# Mutating a minibinder against a DNA methylase domain protein

The target is a DNA methylase N-4/N-6 domain-containing protein from Bacillota.

Target sequence: MIKIEETIYTVHRGTNSRLIKNVVDLYFKQGDSIADVTYGKGVFWKEINKSLYKIVGSDIKTGTDFRHLPYTSSTFCHSVIDPPYARITNLKGMVDCYNTTRFTTHKEIIKLYEEGLPELKRITKPGGYILCKCQDEVCGCRQKWSHIEIYDIALNLGLYAKDLFILVNDKMPKVLHKQQHARKLHSYLWVFQNN

Starting binder sequence: GSFIFSGNAAYDIFMAVYYASEYMKRYDIYGDKEDFEEAAEIIREVLEYAEENGYSADYVFSKFDDDFAEDAEELREYVNQ

Predicted complex (target, then binder):
């Protein structure tokens, strides 16, 4: 079901919930079943009429690890993953910590996708969509192009990169001093298609 | 590598809220209370920093994305204990 009055573009300003609504309107059909394997507080779905879809939410807090999903293969029409990112392990003295690169290994973040995407592929029906939220990082003053690395993981699994959406964070204030890198205002949503 | 601090109080408050939000996202998914406590610690420290720089608690909490509104309320209630 496509809204005639609203053109869907690849660059969105606002919230994940609005972005997900637009992607669902474009790619999902009424009655489709969806596994959200990083459900949390279910914020992705707050702008969706939940009576139109069969949303099954899970997460580790409620006993389900997306790296070892309890569902049989090809159970869901679509699936969604948004793994939580790196933990800041030492934030004593917040003002001083702003001068320290947040160090959580980039490899650990990518491993979440390396282990999660095969499970999402397994539980998603052929022709179904796998929505994958991600963002790029700066670690140790070096750019980490996570969205490209995740693309490579998906390609190696035989997934088709159907679309890539950008969510712009409108709340970031201007930086008033000299920068080492351009500041990131955005995150990504990959739409992969299971073959 | 090292993170270069901006020296702009508004930016610093935004970044602290961003990191607290990321810890709450982890807490919401994994249920590890240590992540909740880290988010709360970040918020306590940024509230002190904000006050020193002329910014209210309301300003700080206004920087949570709408998707984190429930997390923000949870953190605000906890740090006021």
């Amino acid at each position: 079901m496509i809204k005639i009055e609203e053109t869907i573009y690849t660059v969105h300003r606002g919230t994940n919930s609005r972005l997900i609504k637009n992607v669902v309107d474009l790619y999902f059909k009424q009655g489709d079943s969806i596994a959200d394997v990083t459900y949390g507080k279910g914020v992705f779905w707050k702008e969706i009429n939940k009576s139109l879809y069969k949303i099954v939410g899970s997460d580790i807090k409620t006993g389900t690890d997306f790296r070892h999903l309890p569902y049989t293969s090809s159970t869901f029409c679509h699936s969604v993953i948004d793994p939580p990112y790196a933990r800041i392990t030492n934030l004593k003295g917040m003002v001083d910590c702003y001068n320290t690169t947040r160090f959580t290994t980039h490899k650990e973040i990518i491993k979440l996708y390396e282990e999660g995407l095969p499970e999402l592929k397994r539980i998603t029906k052929p022709g179904g969509y796998i929505l994958c939220k991600c963002q790029d990082e700066v670690c140790g003053c070096r750019q980490k192009w996570s969205h490209i690395e995740i693309y490579d993981i998906a390609l190696n699994l035989g997934l088709y990169a159907k679309d890539l959406f950008i969510l712009v964070n409108d709340k970031m204030p201007k930086v008033l001093h000299k920068q080492q890198h351009a500041r990131k205002l955005h995150s990504y949503l990959w739409v992969f298609q299971n073959n | 590598g090292s993170f270069i601090f901006s020296g702009n109080a508004a930016y610093d408050i935004f970044m602290a809220v961003y990191y607290a939000s990321e810890y709450m996202k982890r807490y919401d998914i994994y249920g590890d209370k240590e992540d909740f406590e880290e988010a709360a610690e970040i918020i306590r420290e940024v509230l002190e920093y904000a006050e020193e720089n002329g910014y209210s608690a309301d300003y700080v909490f206004s920087k949570f994305d709408d998707d984190f509104a429930e997390d923000a309320e949870e953190l605000r209630e906890y740090v006021n204990q």

All structures and binding outcomes here are computed rather than measured.

1. Problem: Does the D35->W mutant enhance binding to the target? Solution: No, predicted binding is about the same. In binder helix 2, position 35 trades a salt bridge with target R87 for contact with target I88, and the pose shifts. The gain and loss may cancel. The starting design remains the running best.

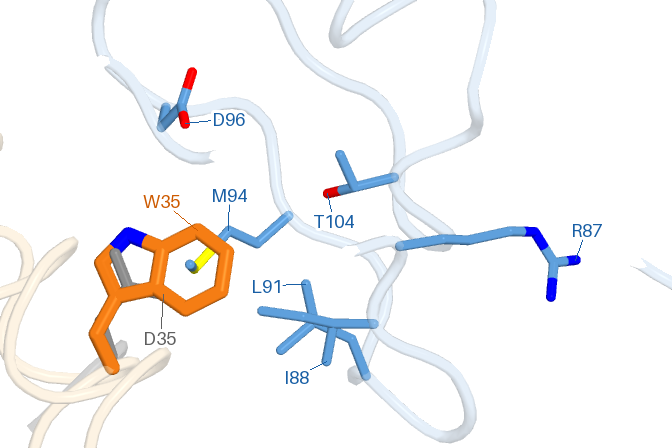
D35->W near target R87 and I88, with the old side chain gray, the new one orange and target residues blue. In every panel, a dashed line is a polar contact in that particular model; the text counts only contacts that most of the models share.

2. Problem: How do F14->V and Y27->L change affinity? Solution: They probably lower it greatly. In helix 1, binder F14 lies against target N169, K171, M172 and P173, while binder Y27 only grazes target K61. The mutant cannot be placed reliably, so blaming the lost ring at position 14 is only an inference. Neither mutation is kept.

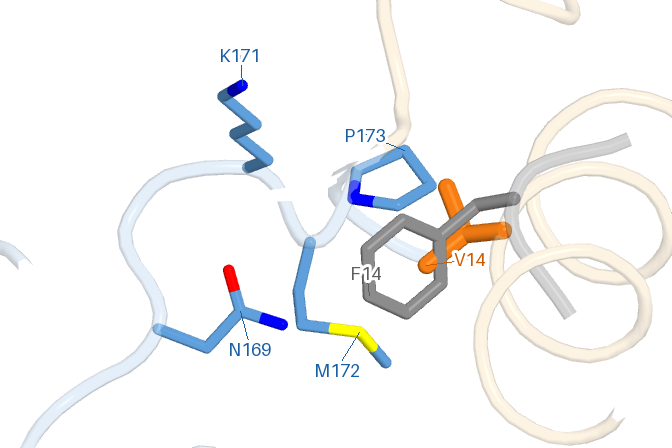
F14->V beside target N169, K171, M172 and P173.

3. Problem: In the model, does Y19->L tighten or loosen the complex? Solution: It tightens it. This helix 1 position leaves target I88 for target M94 and F103, greasy partners that plausibly suit leucine. The pose shifts, and binder Y18 gains a hydrogen bond to target R87. This mutant becomes the running best.

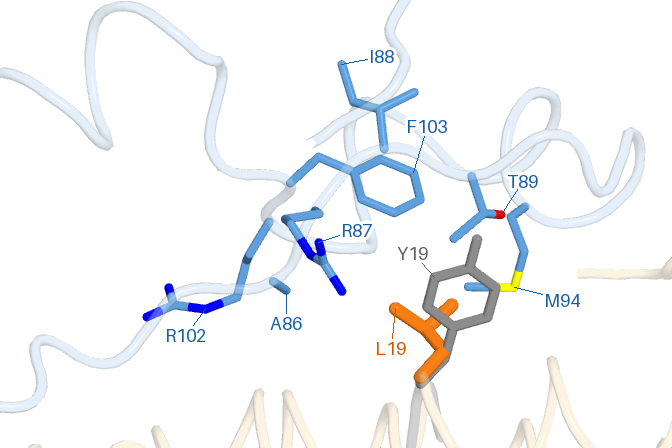
Y19->L among target I88, M94 and F103.

4. Problem: Do L19->H and I29->F bring stronger binding than the running best? Solution: No, predicted binding weakens sharply. The more polar histidine leaves target M94 and F103 for T89 and L91. Farther along helix 1, phenylalanine reaches target F66 and L112 but loses a backbone hydrogen bond with target I60. Either change could be costly, and both are dropped.

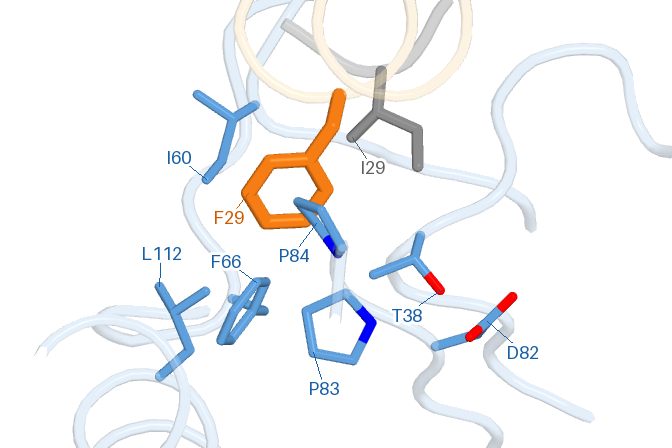
I29->F among target T38, I60, F66, P84 and L112.

5. Problem: Is D28->Q something I'd regret ordering? Solution: Probably; modelled binding gets worse. Binder D28, in helix 1, forms a salt bridge with target K41. Glutamine still touches that lysine but is neutral, which suggests that the charge matters. Aspartate stays.

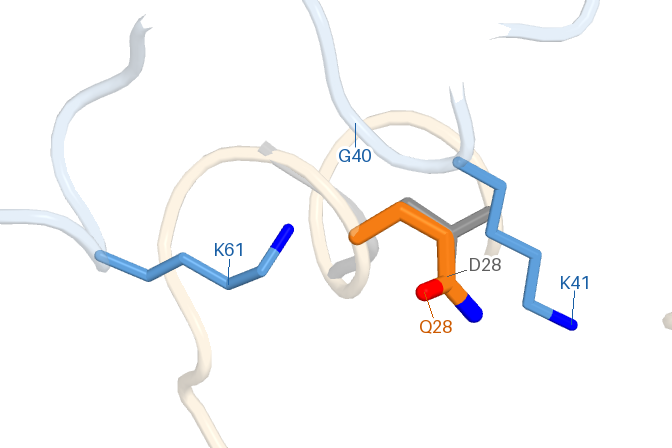
D28->Q beside target G40, K41 and K61.

6. Problem: Could you tell me whether F14->Y with K25->H tends to improve or spoil binding? Solution: The pair is predicted to improve it. Tyrosine preserves the ring's contacts with target K171, M172 and P173 and adds a hydrogen bond to target N169. Histidine, also in helix 1, gives up a salt bridge to target D82 but rests against it and P84. The new bond may help, though neither mutation is tested alone. Both join the running best.

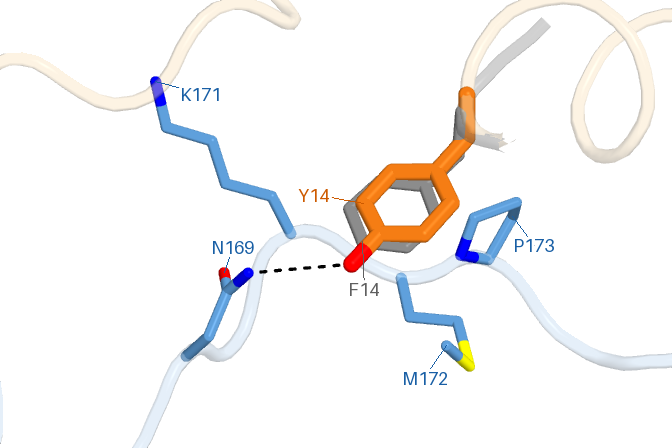
F14->Y beside target N169, K171, M172 and P173.

7. Problem: Does the mutant with M15->Q and D35->K enhance binding? Solution: No, it reduces predicted binding. In helix 1, glutamine loses most of methionine's packing against target T89 and L91. Binder D35 by now pairs with target R102, and reversing its charge removes that salt bridge. Either loss could matter, and the mutant is set aside.

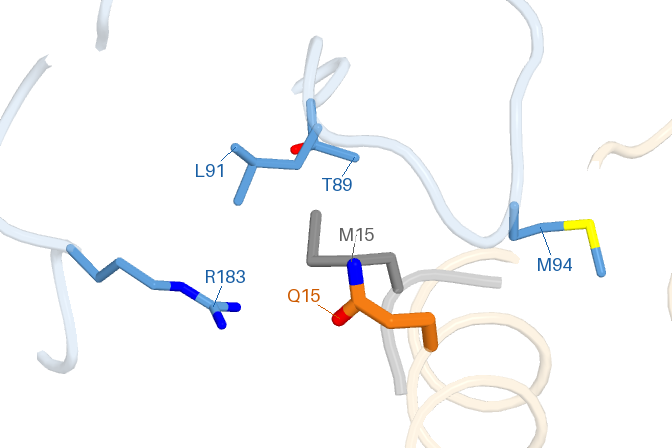
M15->Q near target T89, L91 and M94.

8. Problem: How does K63->R change affinity? Solution: It probably leaves it unchanged. Both side chains are positive and only brush target K171 from binder helix 3, so little seems at stake. The running best keeps lysine.

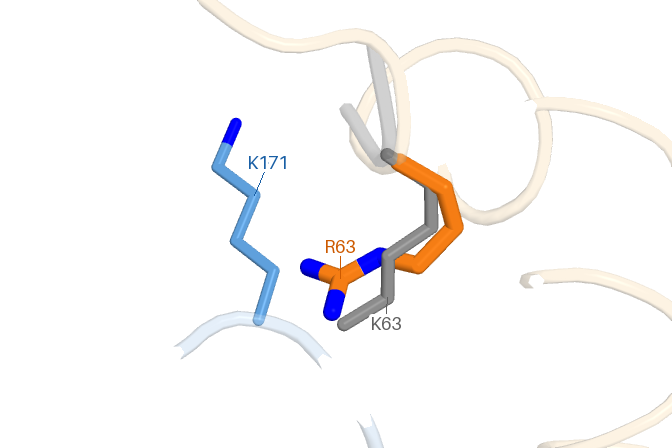
K63->R near target K171.

9. Problem: In the model, do H25->Y, D28->W and K63->G tighten or loosen the complex? Solution: They loosen it. Tyrosine gains hydrogen bonding to target D82, and glycine loses a faint contact with target K171. Tryptophan lies against target K41 and V43 but forfeits the salt bridge, a plausible cost given mutant 5. None is carried forward.

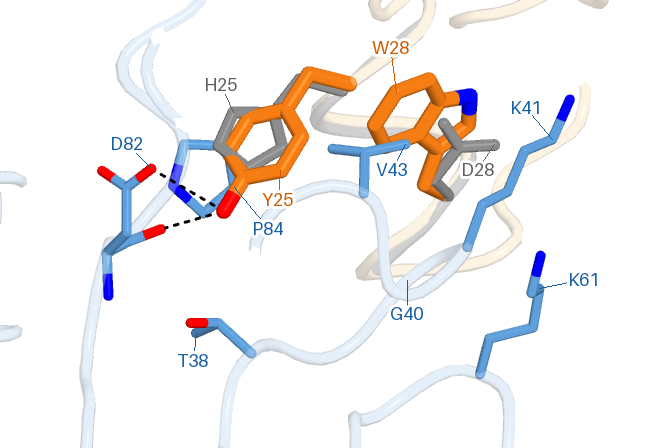
D28->W and H25->Y near target K41, V43, D82 and P84.

10. Problem: Do Y14->F, L19->Y and D28->N bring stronger binding than the running best? Solution: No, computed binding weakens. Phenylalanine loses the hydrogen bond to target N169, and tyrosine exchanges target Y98 and F103 for T89 and L91. Asparagine offers target K41 a hydrogen bond in place of a salt bridge. Their effects cannot be separated, and all are discarded.

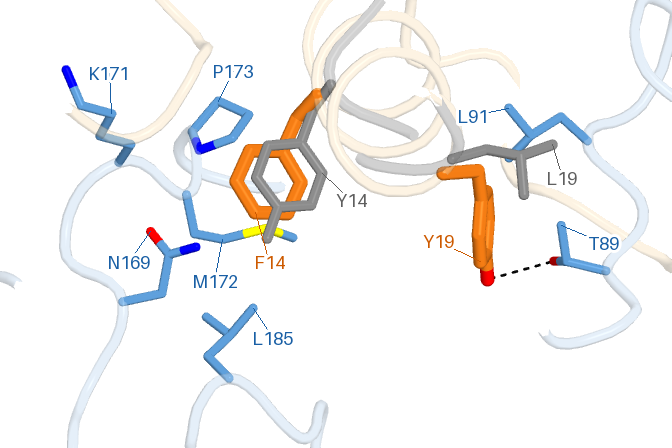
Y14->F and L19->Y near target T89, L91, N169 and P173.

11. Problem: Would I regret ordering S6->E with D12->E? Solution: No, predicted binding improves. The mutated residues' own contacts do not explain why: binder loop position 6 has no stable partner before or after, and position 12 in helix 1 still only skims target L91. Elsewhere, binder A16 meets target L91, and binder K63 hydrogen-bonds to the backbone of target K171. Both glutamates enter the running best.

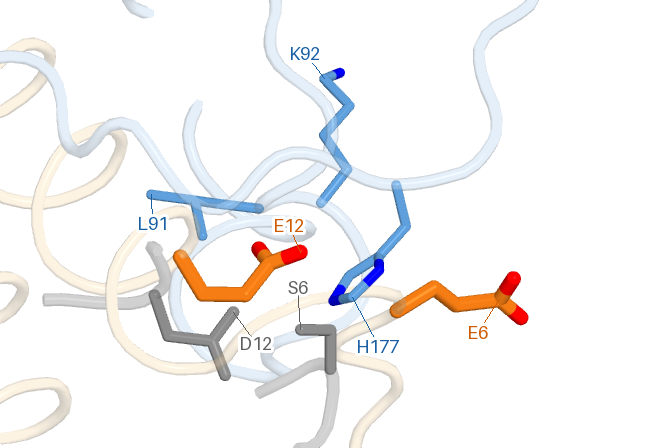
S6->E and D12->E with target L91, K92 and H177.

12. Problem: Could you tell me whether E22->V with Y23->L tends to improve or spoil binding? Solution: It is expected to spoil it badly. Binder E22, in helix 1, holds target R87 through a salt bridge and a hydrogen bond to its backbone, and valine's side chain can make neither. Leucine retains little of tyrosine's contact with target A86. The polar losses are a likely cause, though not isolated. Neither mutation stays.

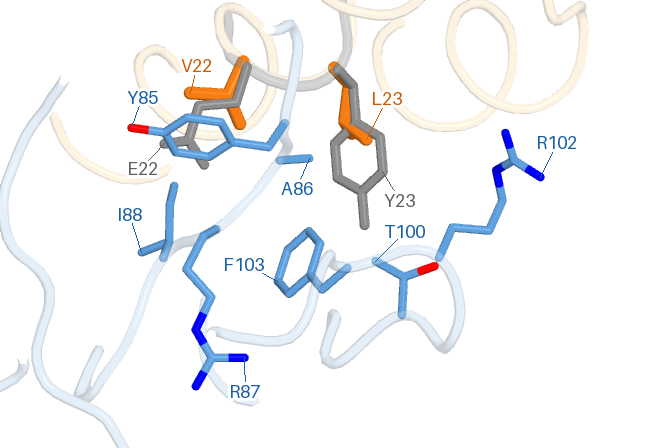
E22->V and Y23->L near target A86, R87, I88 and F103.

13. Problem: Does the mutant with Y30->Q and K63->L enhance binding? Solution: No, modelled binding is essentially unaltered. At the end of helix 1, glutamine keeps contact with target I60 but loses P84, while leucine drops the hydrogen bond to target K171. These contacts may be dispensable, or offset by a new bond from binder H25 to target D82. The running best stands.

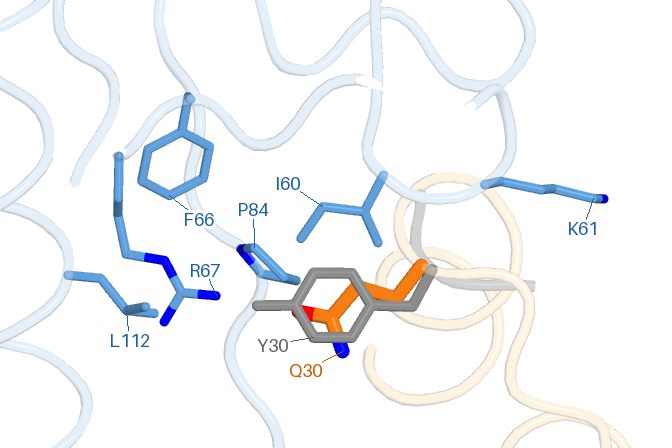
Y30->Q near target I60, F66 and P84.

14. Problem: How do L19->S and D65->N change affinity? Solution: They probably leave it about the same. The small serine loses target F103 and scarcely reaches T89, while asparagine, in a binder loop, gains a hydrogen bond to the backbone of target G14. Perhaps these balance, or perhaps mutant 3 owes more to removing tyrosine than to adding leucine. Neither is adopted.

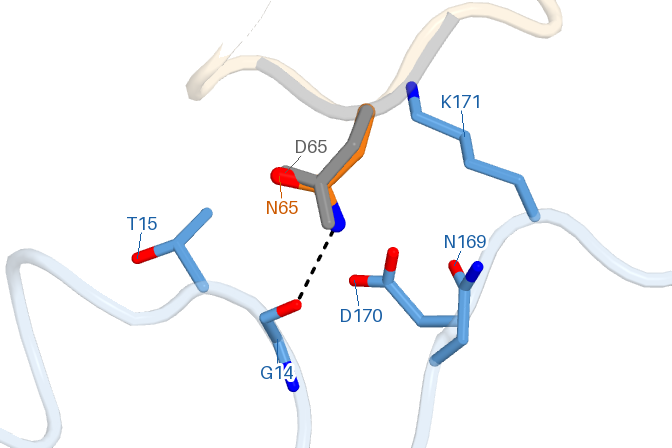
D65->N near target G14, T15 and K171.

15. Problem: In the model, do A16->I, H25->L and E45->K tighten or loosen the complex? Solution: They loosen it greatly. In helix 1, isoleucine adds contact with target M94, and leucine loses target D82. In helix 2, lysine reverses the charge and meets target Y98. Crowding, lost polarity or charge could each contribute, but the contacts do not settle it. All are dropped.

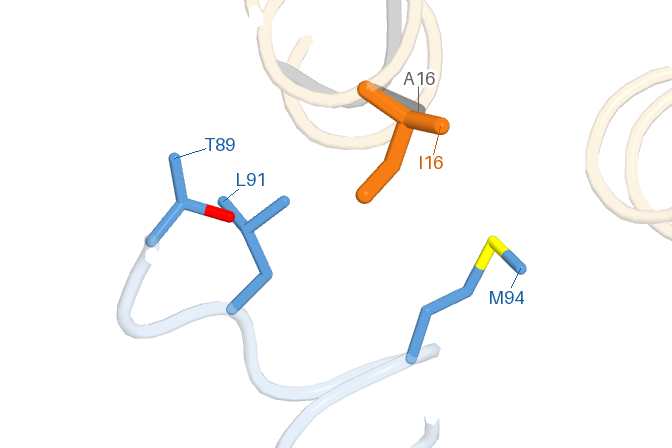
A16->I beside target T89, L91 and M94.

16. Problem: Do D28->Y and D35->Q bring stronger binding than the running best? Solution: No, predicted binding is far weaker. The salt bridges from these positions to target K41 and R102 vanish, and binder D32 also loses its bridge to R102. Removing acids from two basic sites at once probably explains the size of the drop. Both aspartates stay.

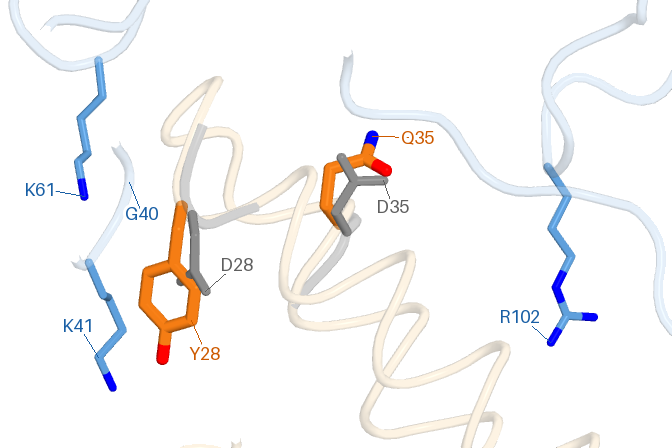
D28->Y and D35->Q with target K41, K61 and R102.

17. Problem: Would I regret ordering Y23->F, E38->I and V46->A together? Solution: No, computed binding improves. Phenylalanine keeps target A86 and adds R102 and F103. From helix 2, isoleucine settles against target N99 and R102, while alanine lightly touches target M94. Closer nonpolar packing around target R102 may be the reason, though no single mutation can take the credit. This mutant becomes the running best.

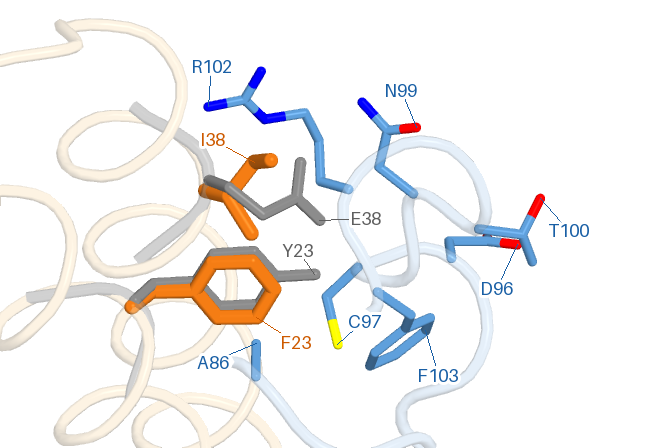
Y23->F and E38->I among target A86, N99, R102 and F103.

Mutant 17 is the best overall and is predicted to bind far better than the start, with a confidently modelled interface. It carries S6->E, D12->E, F14->Y, Y19->L, Y23->F, K25->H, E38->I and V46->A.

Final binder sequence: GSFIFEGNAAYEIYMAVYLASEFMHRYDIYGDKEDFEIAAEIIREALEYAEENGYSADYVFSKFDDDFAEDAEELREYVNQ

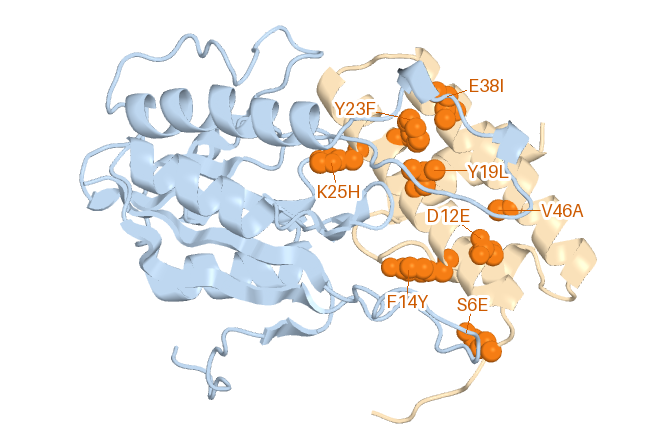
The whole final complex, with the target pale blue, the binder pale orange and side chains that differ from the start as orange spheres.

The predictions favor a binder whose first helix carries much of the interface, with acids facing the target's basic residues. The clearest case is binder D28 against target K41, which binder D71 and E74 also engage. Binder E22 pairs with target R87, and binder D32, E34 and D35 surround target R102.

Alongside these charges, the favored design has tyrosine at binder position 14 for target N169 and K171 to P173, and histidine at 25 beside target D82. Leucine beats tyrosine at binder position 19, although serine is tolerated alongside D65->N. Nonpolar binder F23 and I38 flank target R102, and binder I29 forms backbone hydrogen bonds with target I60 and K61. Most of these preferences rest on combined mutations.

The predictions argue against neutralizing binder D28. Less directly, they disfavor removing the acid at binder position 22, or at 35 once it pairs with target R102, losing the ring at 14, and placing rings at 19 or 29.